User: What chemical problem does this site on a MarR family transcriptional regulator from Actinomycetota pose for a minibinder?

Target: MSRPEPVTDDPLTPEELERWTAWKHASDVVLERVRREVRTATGLSNADFGVLSIVADADGAVRQGRLCEETGWTQSRASNHLSRMERRELVEREVVPGGVLIHLTDEGRTLLGRARPVHAAAVRRHLLDRLDDDAHVAIARLADALG

Starting binder: SEEEIREEIREYAREVLAKAEEFLKKMEEFSKTHDVSSNFKDVFEDMSEVYKELSKALENDETSSEIIYETVQELLELLDDLIIMALADLAAQQ

Modelled complex:
């Protein structure tokens, strides 16, 4: 007598729950610590840091539409957050044919230049330096499997 | 008139500010009784800062209606984000 396949929406087993909880906890702790170090050193939120990074990686200017694609934000959300950053003199908006161009200001560039070393050190301190080679390989394999 | 529109926007903003204050108190209580994610904490801090910016902007009669309205819209979007994160954190603890 064959048994039906288990229902995929069954509750996690205790072992599955333990593994999921450990992953969720570790991921949350790392992200929280890294974001906190950047905010403490620079005043930048994770959203601020993300915007500055995207604009900088686009050679100091990016269209708002591309920013939305990179962040997953709606045009409205992006516009509101950028207005706030613009009032803090971190970015400037320029109306151009076909939309809005977001420029990195000198102040934004300076603050990002301070934030990036802090971010790198925090990533090393709270994740990378805690892992042995096998753990690094496992993470890389996971990233490949998730695509 | 422009004056009537200005006062309507500011009255709307005061109503949003009062609701945001109550909401932030509820989210703070939620964080004391539940295990909240790093994403929740990040957005809560952002919303708290925008709340303070709106409060300060309303105390300044020279702040433009455009700035007031934009700040209200950002505050409401952060509120929506925080609701989603609270629901996700609650579901993860079942």

Advisor: The site is mostly helical and rich in arginine. A binder must accommodate those positive charges and compensate polar groups for the water they lose on contact. All structures here are computed, and each outcome reflects a model's scoring of the interface, not a measurement.

User: The first round makes E49D and V50A in binder helix 2 and E74Q in helix 3. What happens?

Advisor: The starting binder has no reliable pose, so its contacts are unknown. The result is a predicted gain, and this becomes the baseline. D49 forms a salt bridge with target R39, A50 rests against target R84, and Q74 packs against target N80 while hydrogen-bonding to S83 and R87. Any of the three could be responsible.

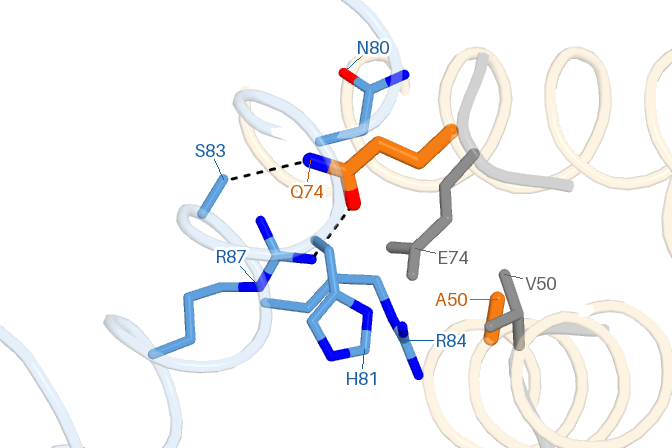
E74Q and V50A near target N80, S83, R84 and R87, with old side chains gray, new ones orange and target residues blue. Here and below, any dashes link polar atoms that lie close in one sampled model; only those that persist from model to model count as bonds in the text.

User: What about S64P in a loop and I67E in helix 3?

Advisor: Neither old residue holds a steady target contact. Predicted affinity rises, and both are kept. P64 stays off the interface and E67 only grazes target R87. Elsewhere, binder K41 gains a salt bridge with target D28, while binder E53 stops packing against target R84. Proline may stiffen the loop, or the added acid may suit the positive surface.

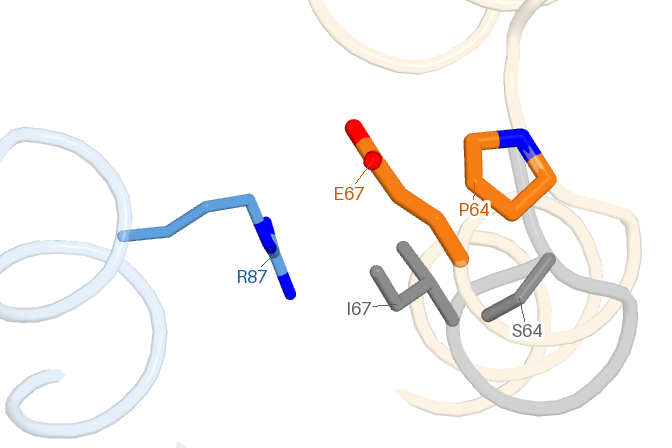
I67E and S64P, with target R87.

User: And D46I, E53A and T71A?

Advisor: Binder D46 hydrogen-bonds to target H81, E53 forms salt bridges with target R84 and R87, and T71 brushes R87. Predicted affinity falls sharply, so the baseline stands. No reliable pose remains, plausibly because two acids facing a basic surface are gone.

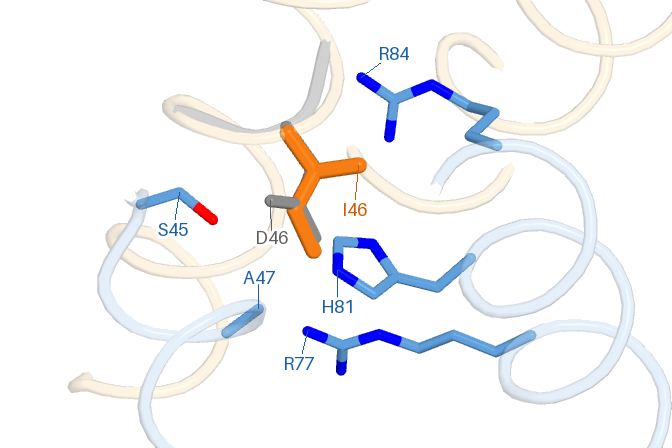
D46I overlaid on the earlier pose, near target A47, H81 and R84.

User: How do E45I, D49S and Q74Y fare?

Advisor: Binder E45 and D49 both pair with target R39, and E45 also contacts target S45 and the N46 backbone. Q74 touches target N80, S83, R84 and R87. This is a large predicted loss and is dropped. The model cannot place the binder confidently. Removing both acidic partners of R39 could explain that, as could crowding by tyrosine.

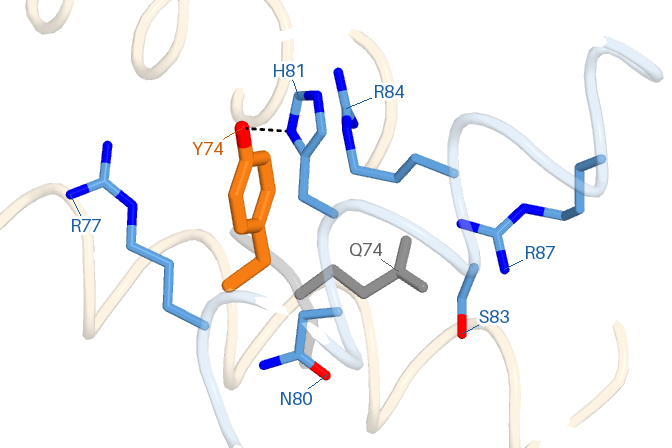
Q74Y near target N80, S83, R84 and R87.

User: What do D35S, A50V and Q74E do?

Advisor: Binder loop residue D35 lies against target K24, A50 grazes target R84, and Q74 hydrogen-bonds to target N80, S83 and R87. The variant is inferior by the score and is set aside. In an altered pose, S35 has no steady contact, V50 still grazes R84, and E74 pairs with target R77 and R84. Those salt bridges may not make up for glutamine's hydrogen bonds, since an amide can donate as well as accept.

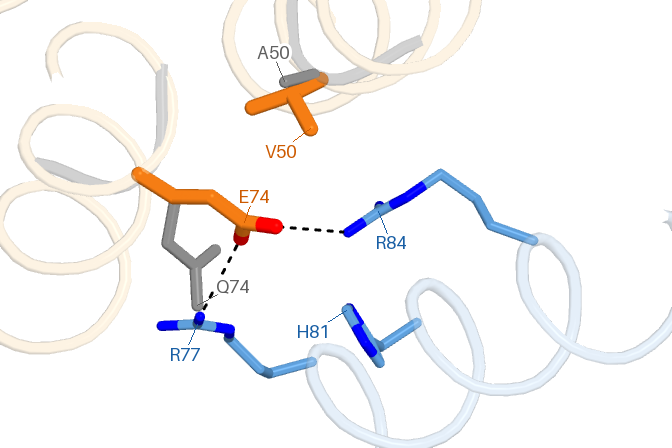
Q74E and A50V near target R77, H81 and R84, with the old binder overlaid on the new pose.

User: Suppose the substitutions are D35Q and E53R?

Advisor: Binder D35 touches target K24, and E53 pairs with target R84 and R87. The pair is predicted to impair binding severely and is discarded. No dependable pose emerges. Charge reversal beside two arginines is the likely cause, though D35Q may contribute.

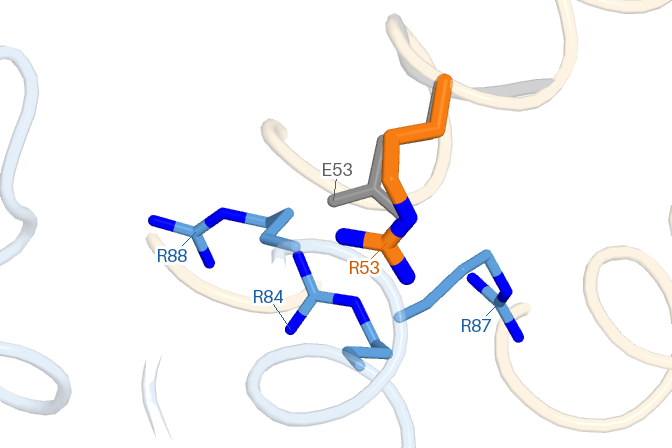
E53R overlaid on the earlier pose, near target R84, R87 and R88.

User: What about E77F alone, in helix 3?

Advisor: Binder E77 hydrogen-bonds to target N80. Predicted affinity is far higher, making this the baseline. F77 packs against target S76, R77 and N80. Its ring probably covers their flat polar groups and carbon stretches better than glutamate does. The gain comes despite three lost binder contacts: D46 with target H81, E53 with target R87, and Q74's backbone hydrogen bond with target N80.

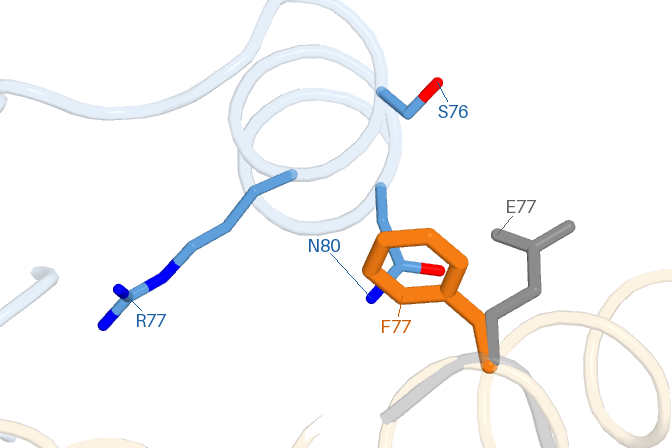
E77F beside target S76, R77 and N80.

User: And D42E with D46Q?

Advisor: Binder D42 pairs with target R35 and hydrogen-bonds to target N46. Binder D46 now lightly touches target S45, A47, H81 and R84. The outcome is a steep predicted loss, and neither is kept. Without a credible pose, I can only infer that longer side chains fit poorly here, or that the charge at 46 matters.

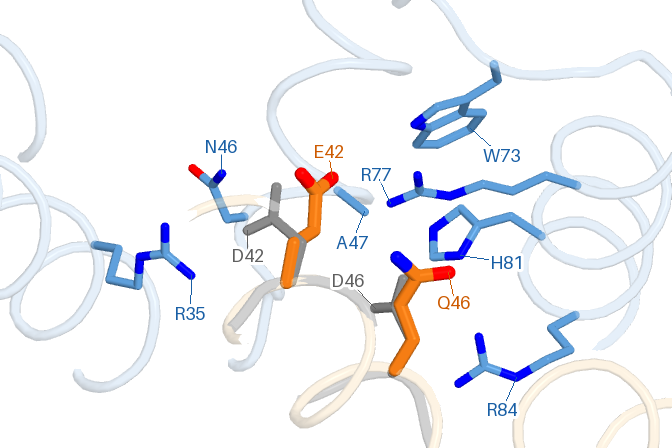
D46Q and D42E overlaid on the earlier pose, near target R35, N46, H81 and R84.

User: How about E53Q and F77R?

Advisor: Binder E53 pairs with target R84, and F77 covers target S76, R77 and N80. Predicted affinity is much lower, so the baseline holds. The pose becomes uncertain. One substitution removes a salt bridge and the other puts positive charge beside a target arginine, and either could be costly.

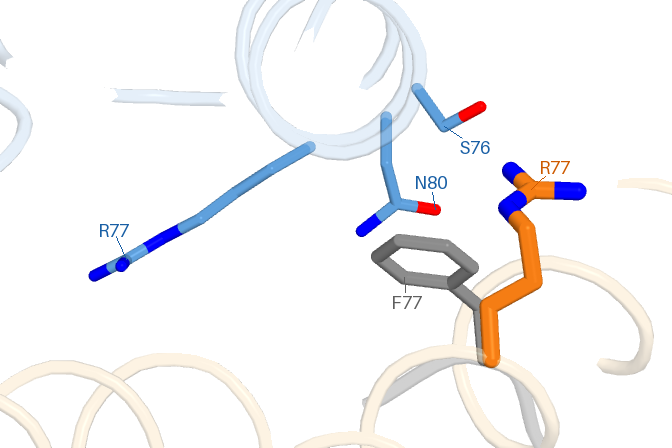
F77R overlaid on the earlier pose, near target S76, R77 and N80.

User: What comes of Y12K and E21K in helix 1, with T71M?

Advisor: Of the old residues, only binder T71 reaches the target, skimming R87. These are predicted to improve binding, and all three carry forward. Neither lysine makes steady contact, M71 still skims R87, and binder Q74 stops packing against target R84. The contacts do not explain the gain.

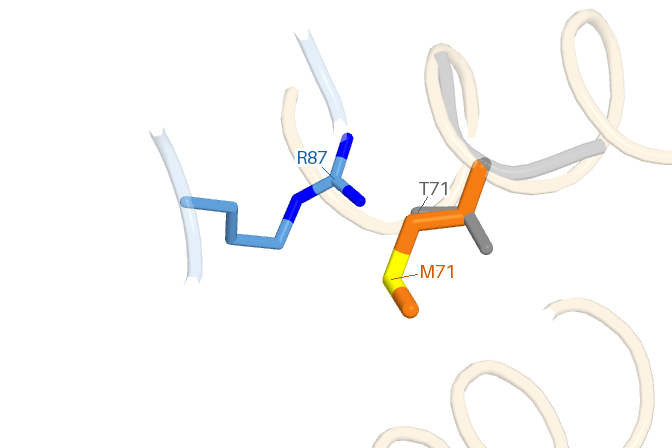
T71M beside target R87.

User: And D35S, S38F and M85V?

Advisor: None of these binder residues touches the target steadily in this baseline. Predicted affinity is essentially unchanged, so they are not adopted. S35 hydrogen-bonds to target K24, F38 packs against target L31, R35 and N46, and V85 stays clear. Binder K41 loses its salt bridge with target D28, possibly offsetting the additions.

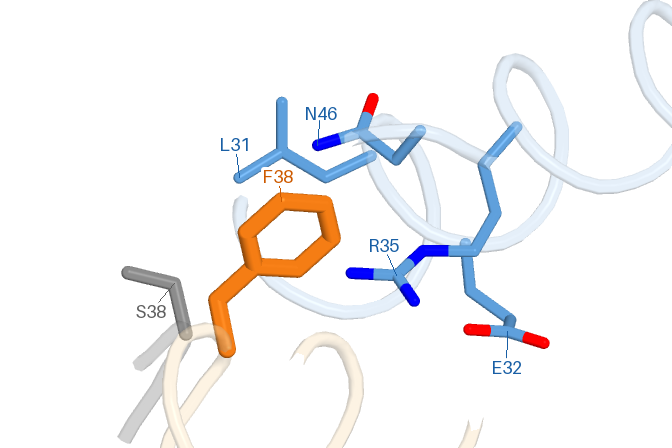
S38F near target L31, R35 and N46.

User: What about D46F, D49A and A50L?

Advisor: Binder D46 again hydrogen-bonds to target H81, D49 pairs with target R39, and A50 rests on target R84. The variant is far inferior by the score and is dropped. The pose changes: all three new residues meet target V95, and F46 also contacts R93, E94 and V100. This greasier face apparently no longer suits the charged site.

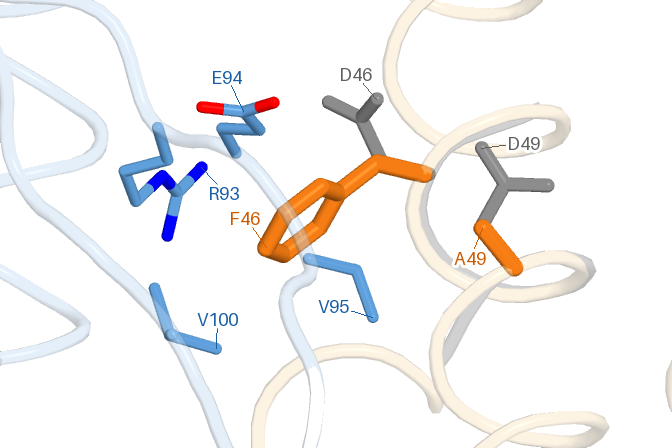
D46F and D49A near target R93, E94, V95 and V100, with the old binder overlaid on the new pose.

User: What if S38F comes with E2D and E22V, both in helix 1?

Advisor: All three old residues lack steady target contacts. There is no appreciable predicted change, and the baseline stays. F38 packs against target L31 and R35, while D2 and V22 remain off the interface. The added packing seems to offer little.

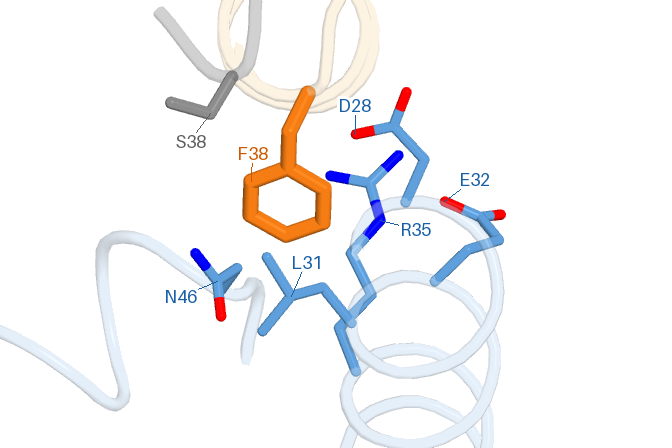
S38F near target L31 and R35.

User: How do D49A, E53L and M71F turn out?

Advisor: Binder D49 and E53 pair with target R39 and R84 respectively, and M71 brushes target R87. Predicted affinity falls a long way, and the set is discarded. No trustworthy pose survives, probably because nonpolar side chains cannot replace the two salt bridges.

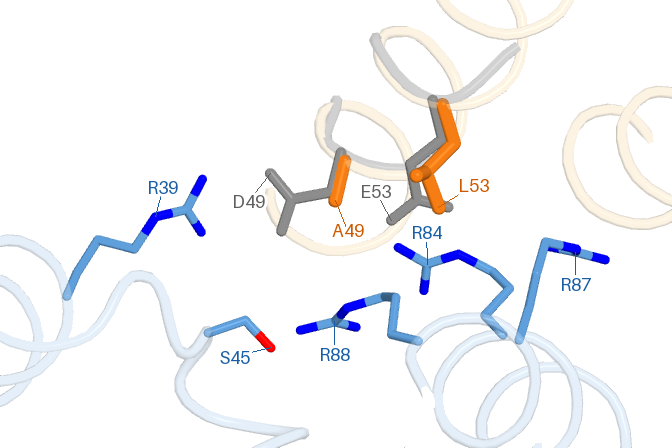
D49A and E53L overlaid on the earlier pose, near target R39, R84 and R87.

User: And E53Q, E67K and F77L?

Advisor: Binder E53 pairs with target R84, E67 grazes target R87, and F77 lies against target S76, R77 and N80. A large predicted loss follows, leaving the baseline in place. The binder has no settled pose. Leucine may be a poor substitute for a flat ring, but the shift toward positive charge could equally be responsible.

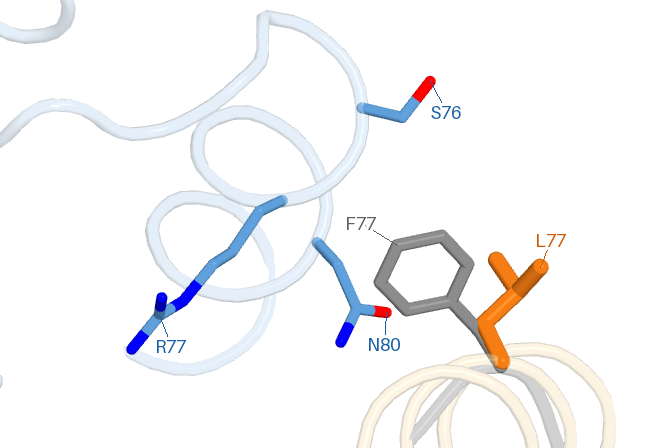
F77L overlaid on the earlier pose, near target S76, R77 and N80.

User: What about S38F with I84K?

Advisor: Neither binder S38 nor I84 contacts the target steadily. Predicted affinity stays about level, so neither is kept. F38 meets target L31, R35 and N46, and K84 makes no steady contact. Binder D42 gains packing against target N46, and Q74 regains its backbone hydrogen bond with target N80. Extra contacts here seem to add little.

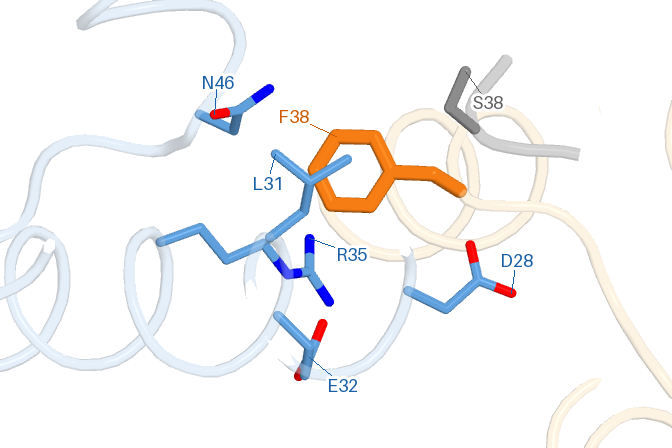
S38F beside target L31, R35 and N46.

User: Which design is best overall, and what does this target want?

Advisor: The baseline set by Y12K, E21K and T71M is best. It also carries E49D, V50A, E74Q, S64P, I67E and E77F, and has a confident pose and far higher predicted affinity than the start.

Final binder: SEEEIREEIREKAREVLAKAKEFLKKMEEFSKTHDVSSNFKDVFEDMSDAYKELSKALENDETPSEEIYEMVQQLLFLLDDLIIMALADLAAQQ

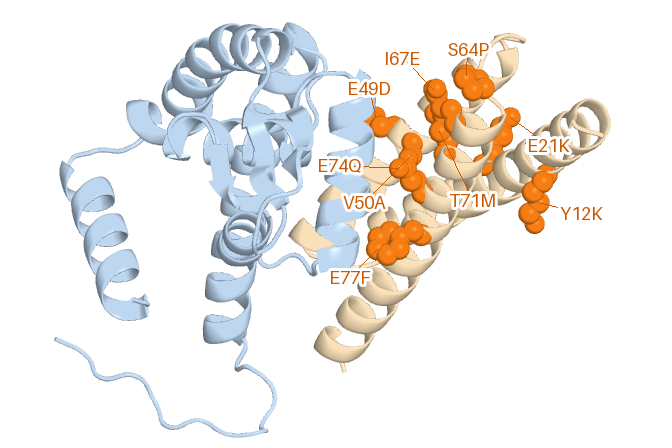
The whole final complex, with the target pale blue, the binder pale orange and side chains that differ from the start as orange spheres.

The predictions favor an acidic face on binder helix 2. D42 and E45 pair with target R35, E45 and D49 with target R39, and E53 with target R84, while D46 hydrogen-bonds to target H81. Binder K41 complements target D28, and a small A50 fits against target R84.

On helix 3, they favor an acid at 70 and glutamine at 74, both meeting target S83 and R87, and phenylalanine at 77 against target S76, R77 and N80. That ring is the only substitution whose benefit is isolated.

The predictions disfavor making the acidic face neutral, greasy or positive, or replacing the ring with arginine or leucine, although these changes always come in combinations. Added bulk at binder position 38 brings contacts but no predicted gain.